Student: The target is the bacterial protein PZ12b: MKLNLKKSFQKDFDKLLLNGFDDSVLKEVILTLRKKEPLPPPFKDHALKGVWKPYRECHIKPDVLLVYRVKDNVLTLVRLGSHSELF

The starting design is a 65-residue minibinder: GPPLEDVTFDSAADFLRNMNFQRQLAQLIRRGASRAEQERLRDRYIRESGRPRLGRMVFYARNNQ

Here is the predicted structure of the unmutated complex.
């Protein structure tokens, strides 16, 4: 599956890294999603609704959410950050 | 700041190389590494990944000194 990193995700990721974010869990989540495998329950992976349809979100950490989409064999990473920052 | 471009990866290996590079660059910046040291890391990534030398895509978020 091809990976597409949106500009918004890149900015979010850079900001977190500059503040000391450990990306090890994020890497594992992305590799799992790229294989079309389900995320384990602790990640609370679910579909978003309303204006955020057809995106999904999961919890990398309690305070770090990943917003993503899978379409046409492309995994698109959209946003990365806290609920208050994203919503 | 200047806009970033969307980035696409066809392989997990290329994706992981890029993420590792971004983490390493952030660590250099957090430690106060010189622009020369940051540039050497960027050049190594470009060389090892086969990506063309890009003006600001990878350096934009790190060039805030």
């Amino acid at each position: 599956m091809k990976l597409n990193l949106k500009k918004s995700f890149q900015k979010d990721f850079d900001k977190l890294l500059l503040n000391g974010f450990d990306d090890s869990v994020l890497k594992e989540v992305i590799l799992t999603l790229r294989k079309k495998e389900p995320l384990p329950p602790p990640f609370k992976d679910h579909a978003l609704k309303g204006v955020w349809k057809p995106y999904r979100e999961c919890h990398i950490k309690p305070d770090v959410l990943l917003v993503y989409r899978v379409k046409d064999n492309v995994l698109t990473l959209v946003r990365l950050g806290s609920h208050s920052e994203l919503f | 700041g200047p806009p970033l471009e969307d980035v696409t990866f066809d392989s997990a290996a290329d994706f992981l190389r890029n993420m590792n590079f971004q983490r390493q660059l952030a660590q250099l910046i957090r430690r106060g590494a010189s622009r020369a040291e940051q540039e050497r890391l960027r050049d190594r990534y470009i060389r090892e990944s086969g990506r063309p030398r890009l003006g600001r895509m990878v350096f934009y978020a790190r060039n805030n000194q």

How does it sit on the target?

Tutor: Every structure and binding effect we discuss is computed, not measured. The binder's V7 and F9 lie in a short strand that pairs, backbone to backbone, with target L5 and L3. On either side, binder D6 and D10 form salt bridges with target K6 and K2. The binder's first helix covers a largely hydrophobic surface that includes target F13, L17, L18, L26, I30 and L31, and R62 in its third helix pairs with target D14.

Student: What does F15V+Q22R do to the binder?

Tutor: This candidate scores above the start. Both substitutions are in the first helix. F15 touches target L3, L5 and I30, while valine reaches only L3. Q22 rests against target F13, and arginine keeps that contact while adding a hydrogen bond to Q10 and a salt bridge to D14. Those bonds plausibly outweigh the lost packing, though the two effects aren't separated. The candidate becomes the parent, the best design so far and the basis for further substitutions.

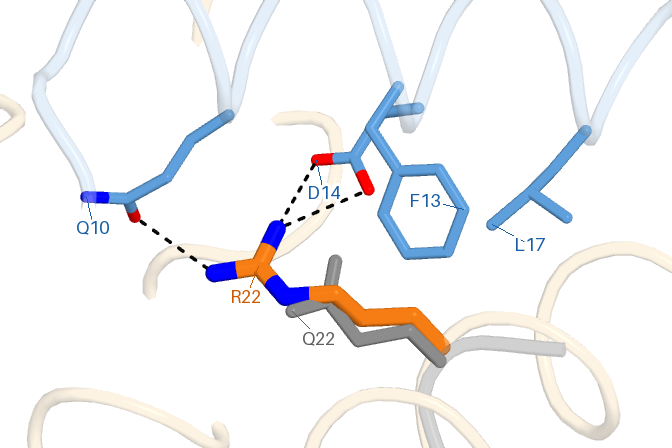
Binder Q22R is shown with target Q10, F13, D14 and L17, with the old side chain gray, the new one orange and target residues blue. The close-ups each come from a single predicted structure, whose polar contacts are dashed; only those that persist from model to model count as bonds in the text.

Student: How about L4D+F9I?

Tutor: It is predicted to bind worse than the parent. In the opening loop, L4 touches target K7 and K11, but aspartate keeps only K7. In the strand, isoleucine preserves the backbone bond to target L3 but loses phenylalanine's contact with L5. Either loss of packing could matter, and neither substitution is kept.

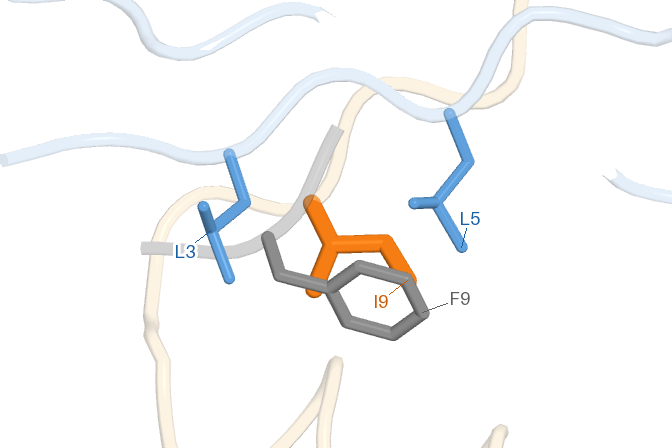
Binder F9I is shown with target L3 and L5.

Student: And L16F+I29K?

Tutor: That scores about level with the parent, which stays. In the first helix, phenylalanine adds target I30 to leucine's contacts with K27 and L31, and lysine meets target L18 as isoleucine does. Elsewhere, binder D10 loses its salt bridge, while binder R23 no longer sits near the like charge of target K27. The gains and losses may cancel.

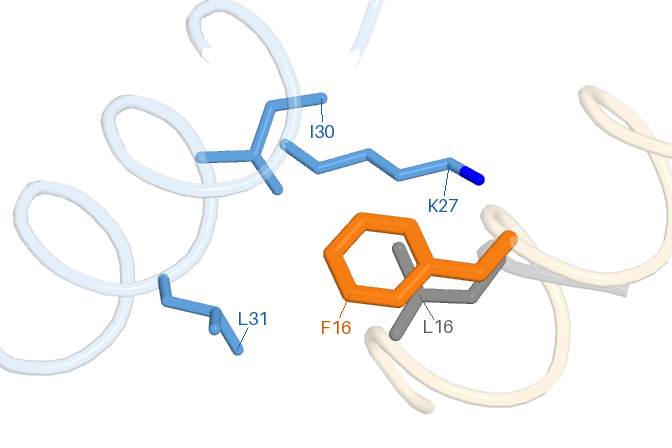
Binder L16F appears beside target K27, I30 and L31.

Student: What happens with E5D+A26R?

Tutor: The pair is expected to hurt, so it is dropped. On the first helix, arginine retains alanine's contacts with target L17 and L18 and adds a salt bridge to D14. In the loop, however, E5's backbone hydrogen bond to target Q10 disappears, and aspartate only grazes the surface. The loop may be the cost, or R26 may compete with binder R22 for the same aspartate.

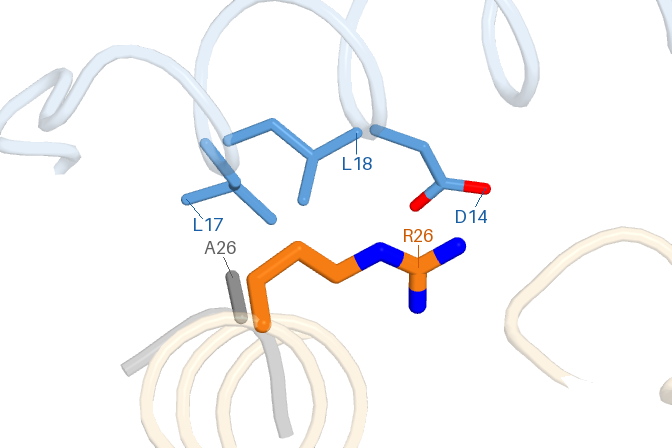
Binder A26R is drawn with target D14, L17 and L18.

Student: What about R31A+Q38K?

Tutor: By the model, this candidate is more likely to bind. Position 31 is in the first helix and 38 in the second, and neither holds a lasting contact with the target before or after. Binder V7 and T8 even lose hydrogen bonds to target N4, so the contacts don't explain the gain. Both substitutions join the parent.

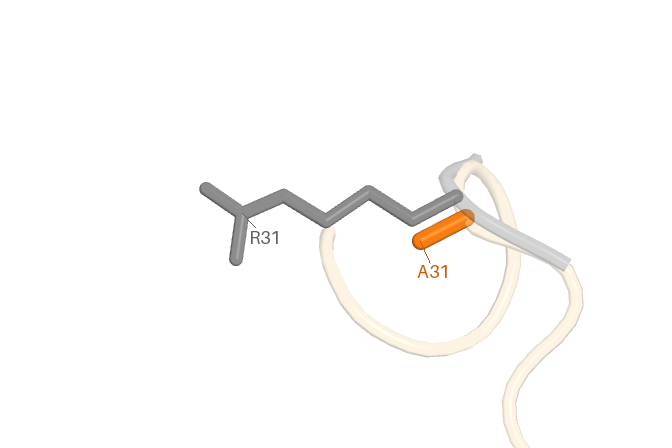
Binder R31A is shown, with no target residue near enough to draw.

Student: How does A12K+V15S fare?

Tutor: It scores below the parent and is set aside. Early in the first helix, A12 lies against target R34, whereas lysine touches L31. Serine trades valine's contact with target L3 for a hydrogen bond to R34. Polar side chains may suit this mostly hydrophobic patch poorly, though either substitution could be responsible.

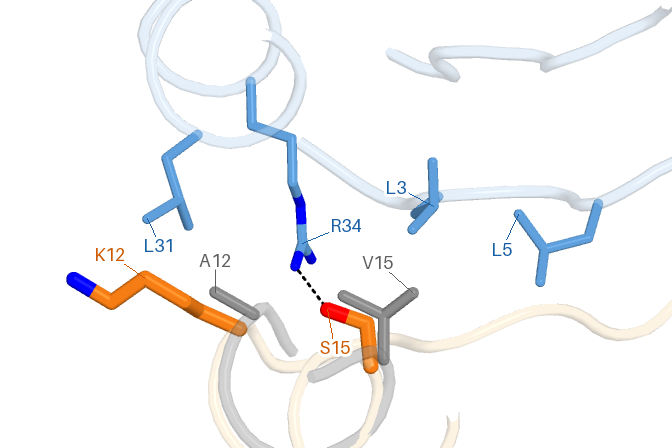
Binder V15S and A12K appear with target L3, L5, L31 and R34.

Student: What comes of R22Q+D43R?

Tutor: It is expected to be a weaker binder, and the parent stands. Glutamine at 22 still touches target F13 but gives up the bonds to Q10 and D14. Position 43, in the second helix, has no stable target contact with either side chain. That points to the loss of R22, although an indirect effect of D43R remains possible.

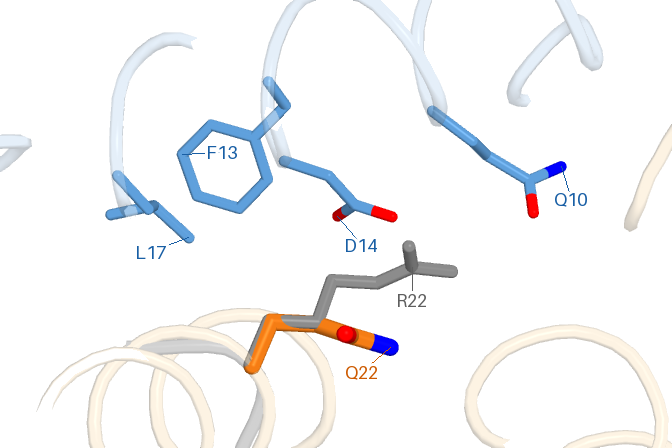
Binder R22Q is shown with target Q10, F13, D14 and L17.

Student: And L4R+V58I?

Tutor: Predicted binding is about the same, so neither is adopted. In this parent, L4 touches target K7, Q10 and K11. Arginine keeps K7 and exchanges the others for a salt bridge with D14, perhaps an even trade. In the third helix, V58 only brushes target D14, and isoleucine makes no consistent contact.

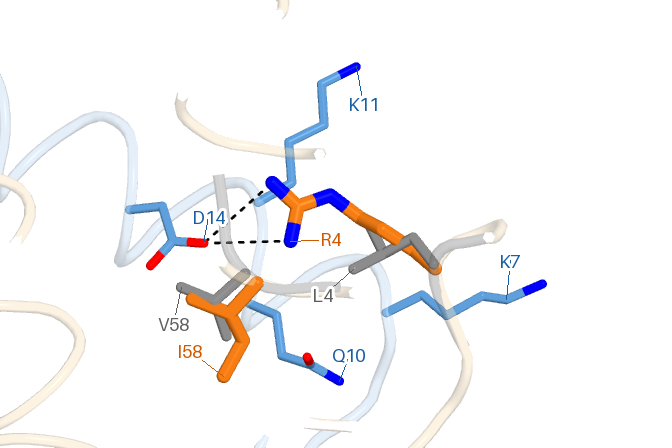
Binder L4R and V58I are drawn with target K7, Q10, K11 and D14.

Student: What does T8L+R22H give?

Tutor: A candidate that the model finds less likely to bind, so the parent remains. In the strand, leucine keeps threonine's contact with target K2 and adds N4. Histidine still touches target F13, but it loses Q10 and has a hydrogen bond to D14 in place of the salt bridge. Being shorter and mostly uncharged, it probably replaces arginine only in part.

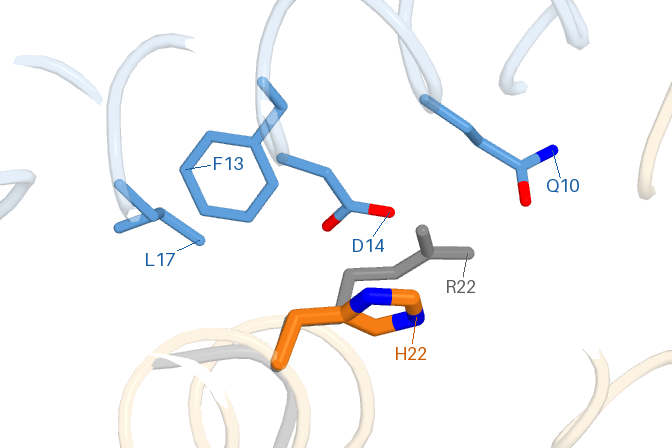
Binder R22H appears with target Q10, F13, D14 and L17.

Student: How about V7H+R22Y?

Tutor: This one scores far below the parent and is discarded. Histidine maintains valine's backbone pairing with target L5. Tyrosine loses arginine's hold on target Q10, F13 and D14, merely skimming D14 and L17. A rigid, neutral ring seems a poor match there, but histidine in the strand may share the blame.

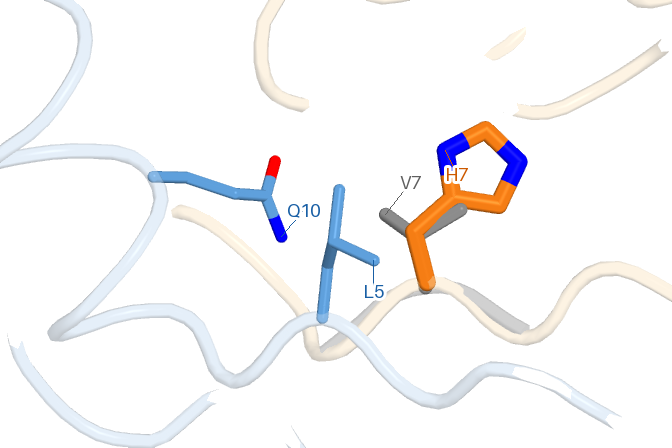
Binder V7H is shown beside target L5 and Q10.

Student: What about D10E alone?

Tutor: It is predicted to bind worse and isn't kept. In the loop after the strand, both acids form a salt bridge with target K2, and glutamate also rests against that lysine. Binder T8 gains a hydrogen bond to target N4 as well. Nothing in these contacts accounts for the decline.

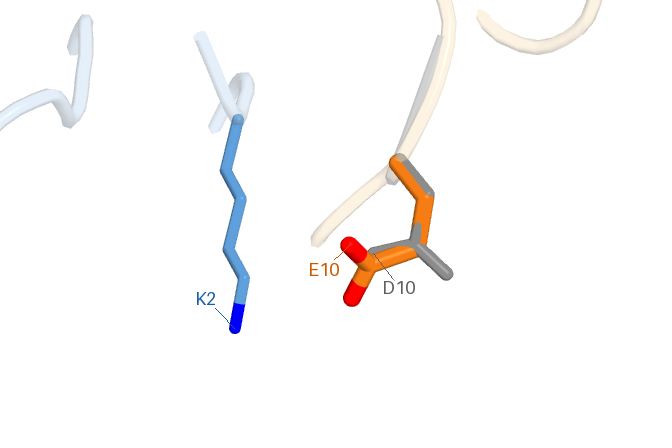
Binder D10E is drawn with target K2.

Student: And F9Q?

Tutor: It is expected to be a far weaker binder, so F9 stays. Phenylalanine pairs with the backbone of target L3 and leans on L5, while glutamine holds no stable contact. The binder shifts, and its opening loop loses contacts with target K7, Q10 and K11. This suggests that a hydrophobic side chain at 9 anchors the strand and the loop before it.

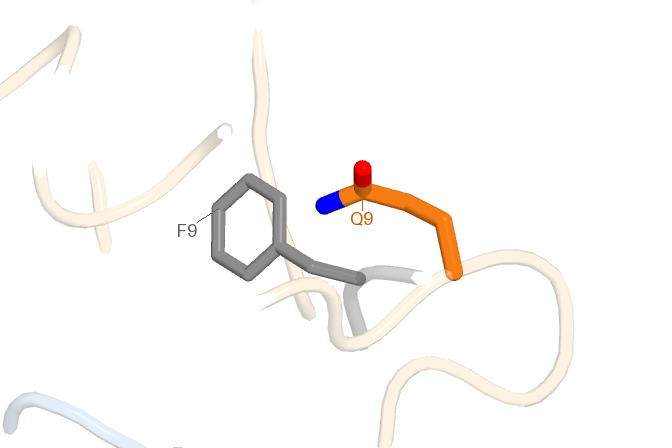
Binder F9Q is shown with the old binder overlaid on the new pose and no target residue close enough to draw.

Student: What is the effect of A26S?

Tutor: It is expected to hurt, and alanine is retained. Serine touches the same target residues, L17 and L18, so no lost contact explains it. A hydroxyl may be unwelcome against leucines, and serine also favors a helix less than alanine does.

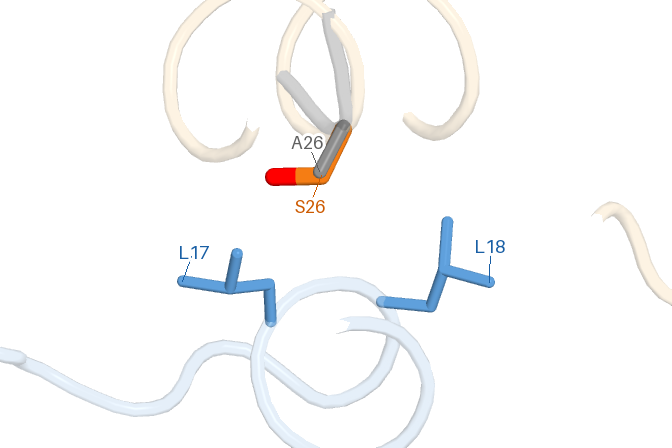
Binder A26S appears beside target L17 and L18.

Student: How does D6A+F9V do?

Tutor: The model makes it far less likely to bind, and it is dropped. Alanine loses D6's salt bridge to target K6 and its hydrogen bond to the K7 backbone. Valine touches target K2, L3 and V74, but not L5. The binder moves, its backbone bond with target L3 passes from position 9 to D10, and the opening loop loses further contacts. The strand seems to slip, and either substitution could cause that.

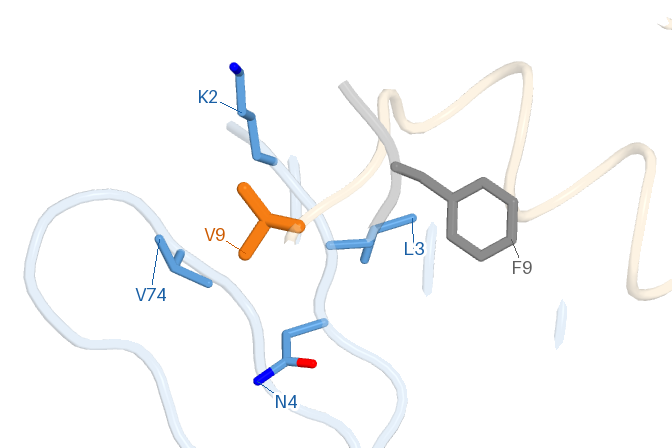
Binder F9V is drawn with target K2, L3, N4 and V74, with the old binder overlaid on the new pose.

Student: What about F9L?

Tutor: It scores below the parent, which keeps F9. Leucine preserves both the backbone bond to target L3 and the contact with L5, and it also nestles against L3. Other contacts rearrange, with binder L4, A12 and R23 losing target K11, R34 and L17, respectively. Hydrophobicity alone appears insufficient, so the ring's size or shape may matter.

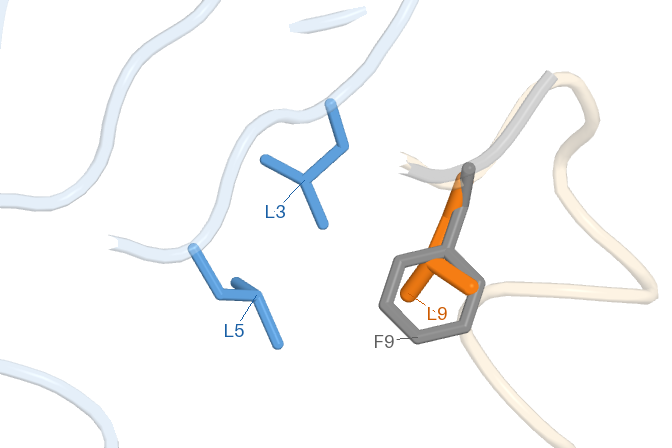
Binder F9L is shown with target L3 and L5.

Student: And L4M?

Tutor: The prediction is essentially unchanged, and L4 stays. Methionine lies against target K7, Q10 and K11 just as leucine does, as might be expected for a nonpolar side chain of similar size in a loop.

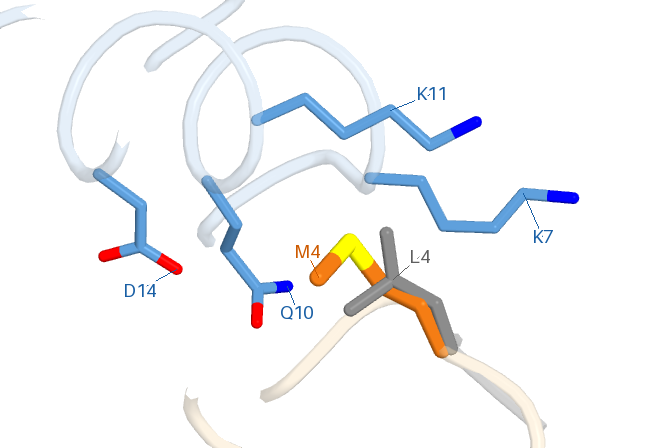
Binder L4M appears with target K7, Q10, K11 and D14.

Student: What does R62L do?

Tutor: It is predicted to bind better. In the parent, this third-helix arginine touches target L18 but no longer has its starting salt bridge to D14. Leucine contacts both, and binder Q65 now reaches target L18 too. With binder R22 already pairing with that aspartate, a nonpolar side chain probably serves better here than another positive charge. This candidate becomes the parent.

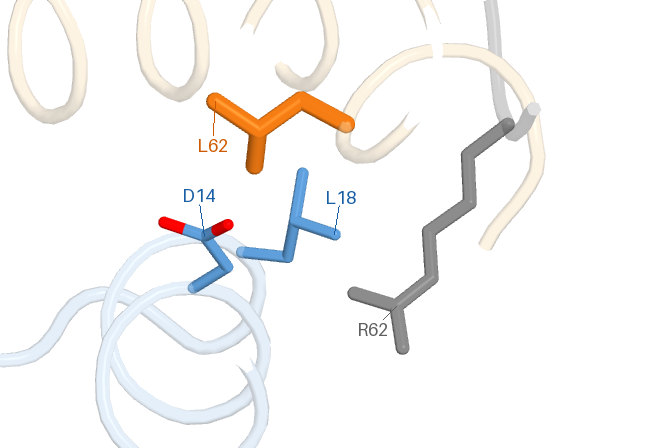
Binder R62L is shown with target D14 and L18, with the old binder overlaid on the new pose.

Student: How does D10E fare on this parent?

Tutor: It scores about the same and isn't adopted. Again glutamate preserves aspartate's salt bridge with target K2 and adds some packing there. The contacts don't show why it is neutral here yet unfavorable earlier, but the extra length brings no predicted benefit in either setting.

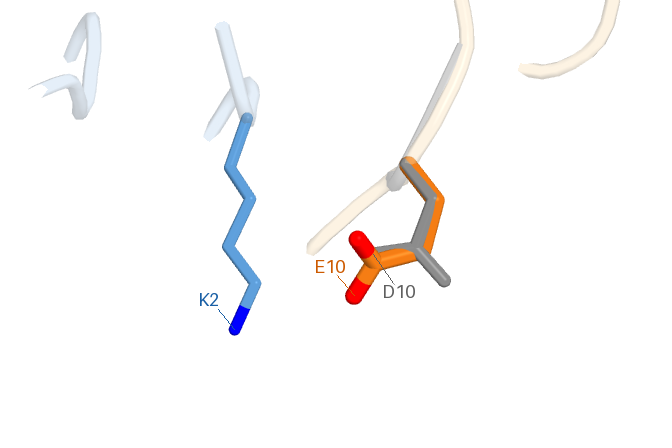
Binder D10E appears beside target K2.

Student: Which design comes out best overall?

Tutor: The one carrying F15V+Q22R+R31A+Q38K+R62L. It scores far above the start, and its interface is predicted with confidence. Its sequence is: GPPLEDVTFDSAADVLRNMNFRRQLAQLIRAGASRAEKERLRDRYIRESGRPRLGRMVFYALNNQ

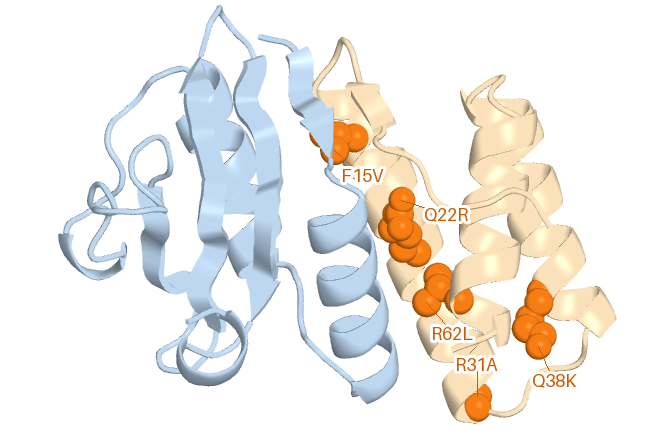
The whole final complex is shown with the target pale blue, the binder pale orange and the side chains that differ from the start as orange spheres.

Student: So what does this target want from a binder?

Tutor: The predictions favor a strand paired with target L3 and L5, anchored by phenylalanine at binder position 9 and flanked by aspartates at 6 and 10 that face target K6 and K2. Along the first helix, they favor arginine at 22, which spans target Q10, F13 and D14, although that position only ever changes alongside another. Around it they favor nonpolar side chains: alanine at 26 against target L17 and L18, leucine at 62 beside target L18, and probably small ones at 12 and 15. Binder M19 covers target F13 and L26 but is untested, while positions 4, 16 and 29 seem to allow some variety.

The predictions argue against replacing binder F9, especially with glutamine, or making position 26 polar. With less certainty, because the substitutions come in pairs, they also disfavor giving up binder R22 or D6, or putting polar side chains at 12 and 15.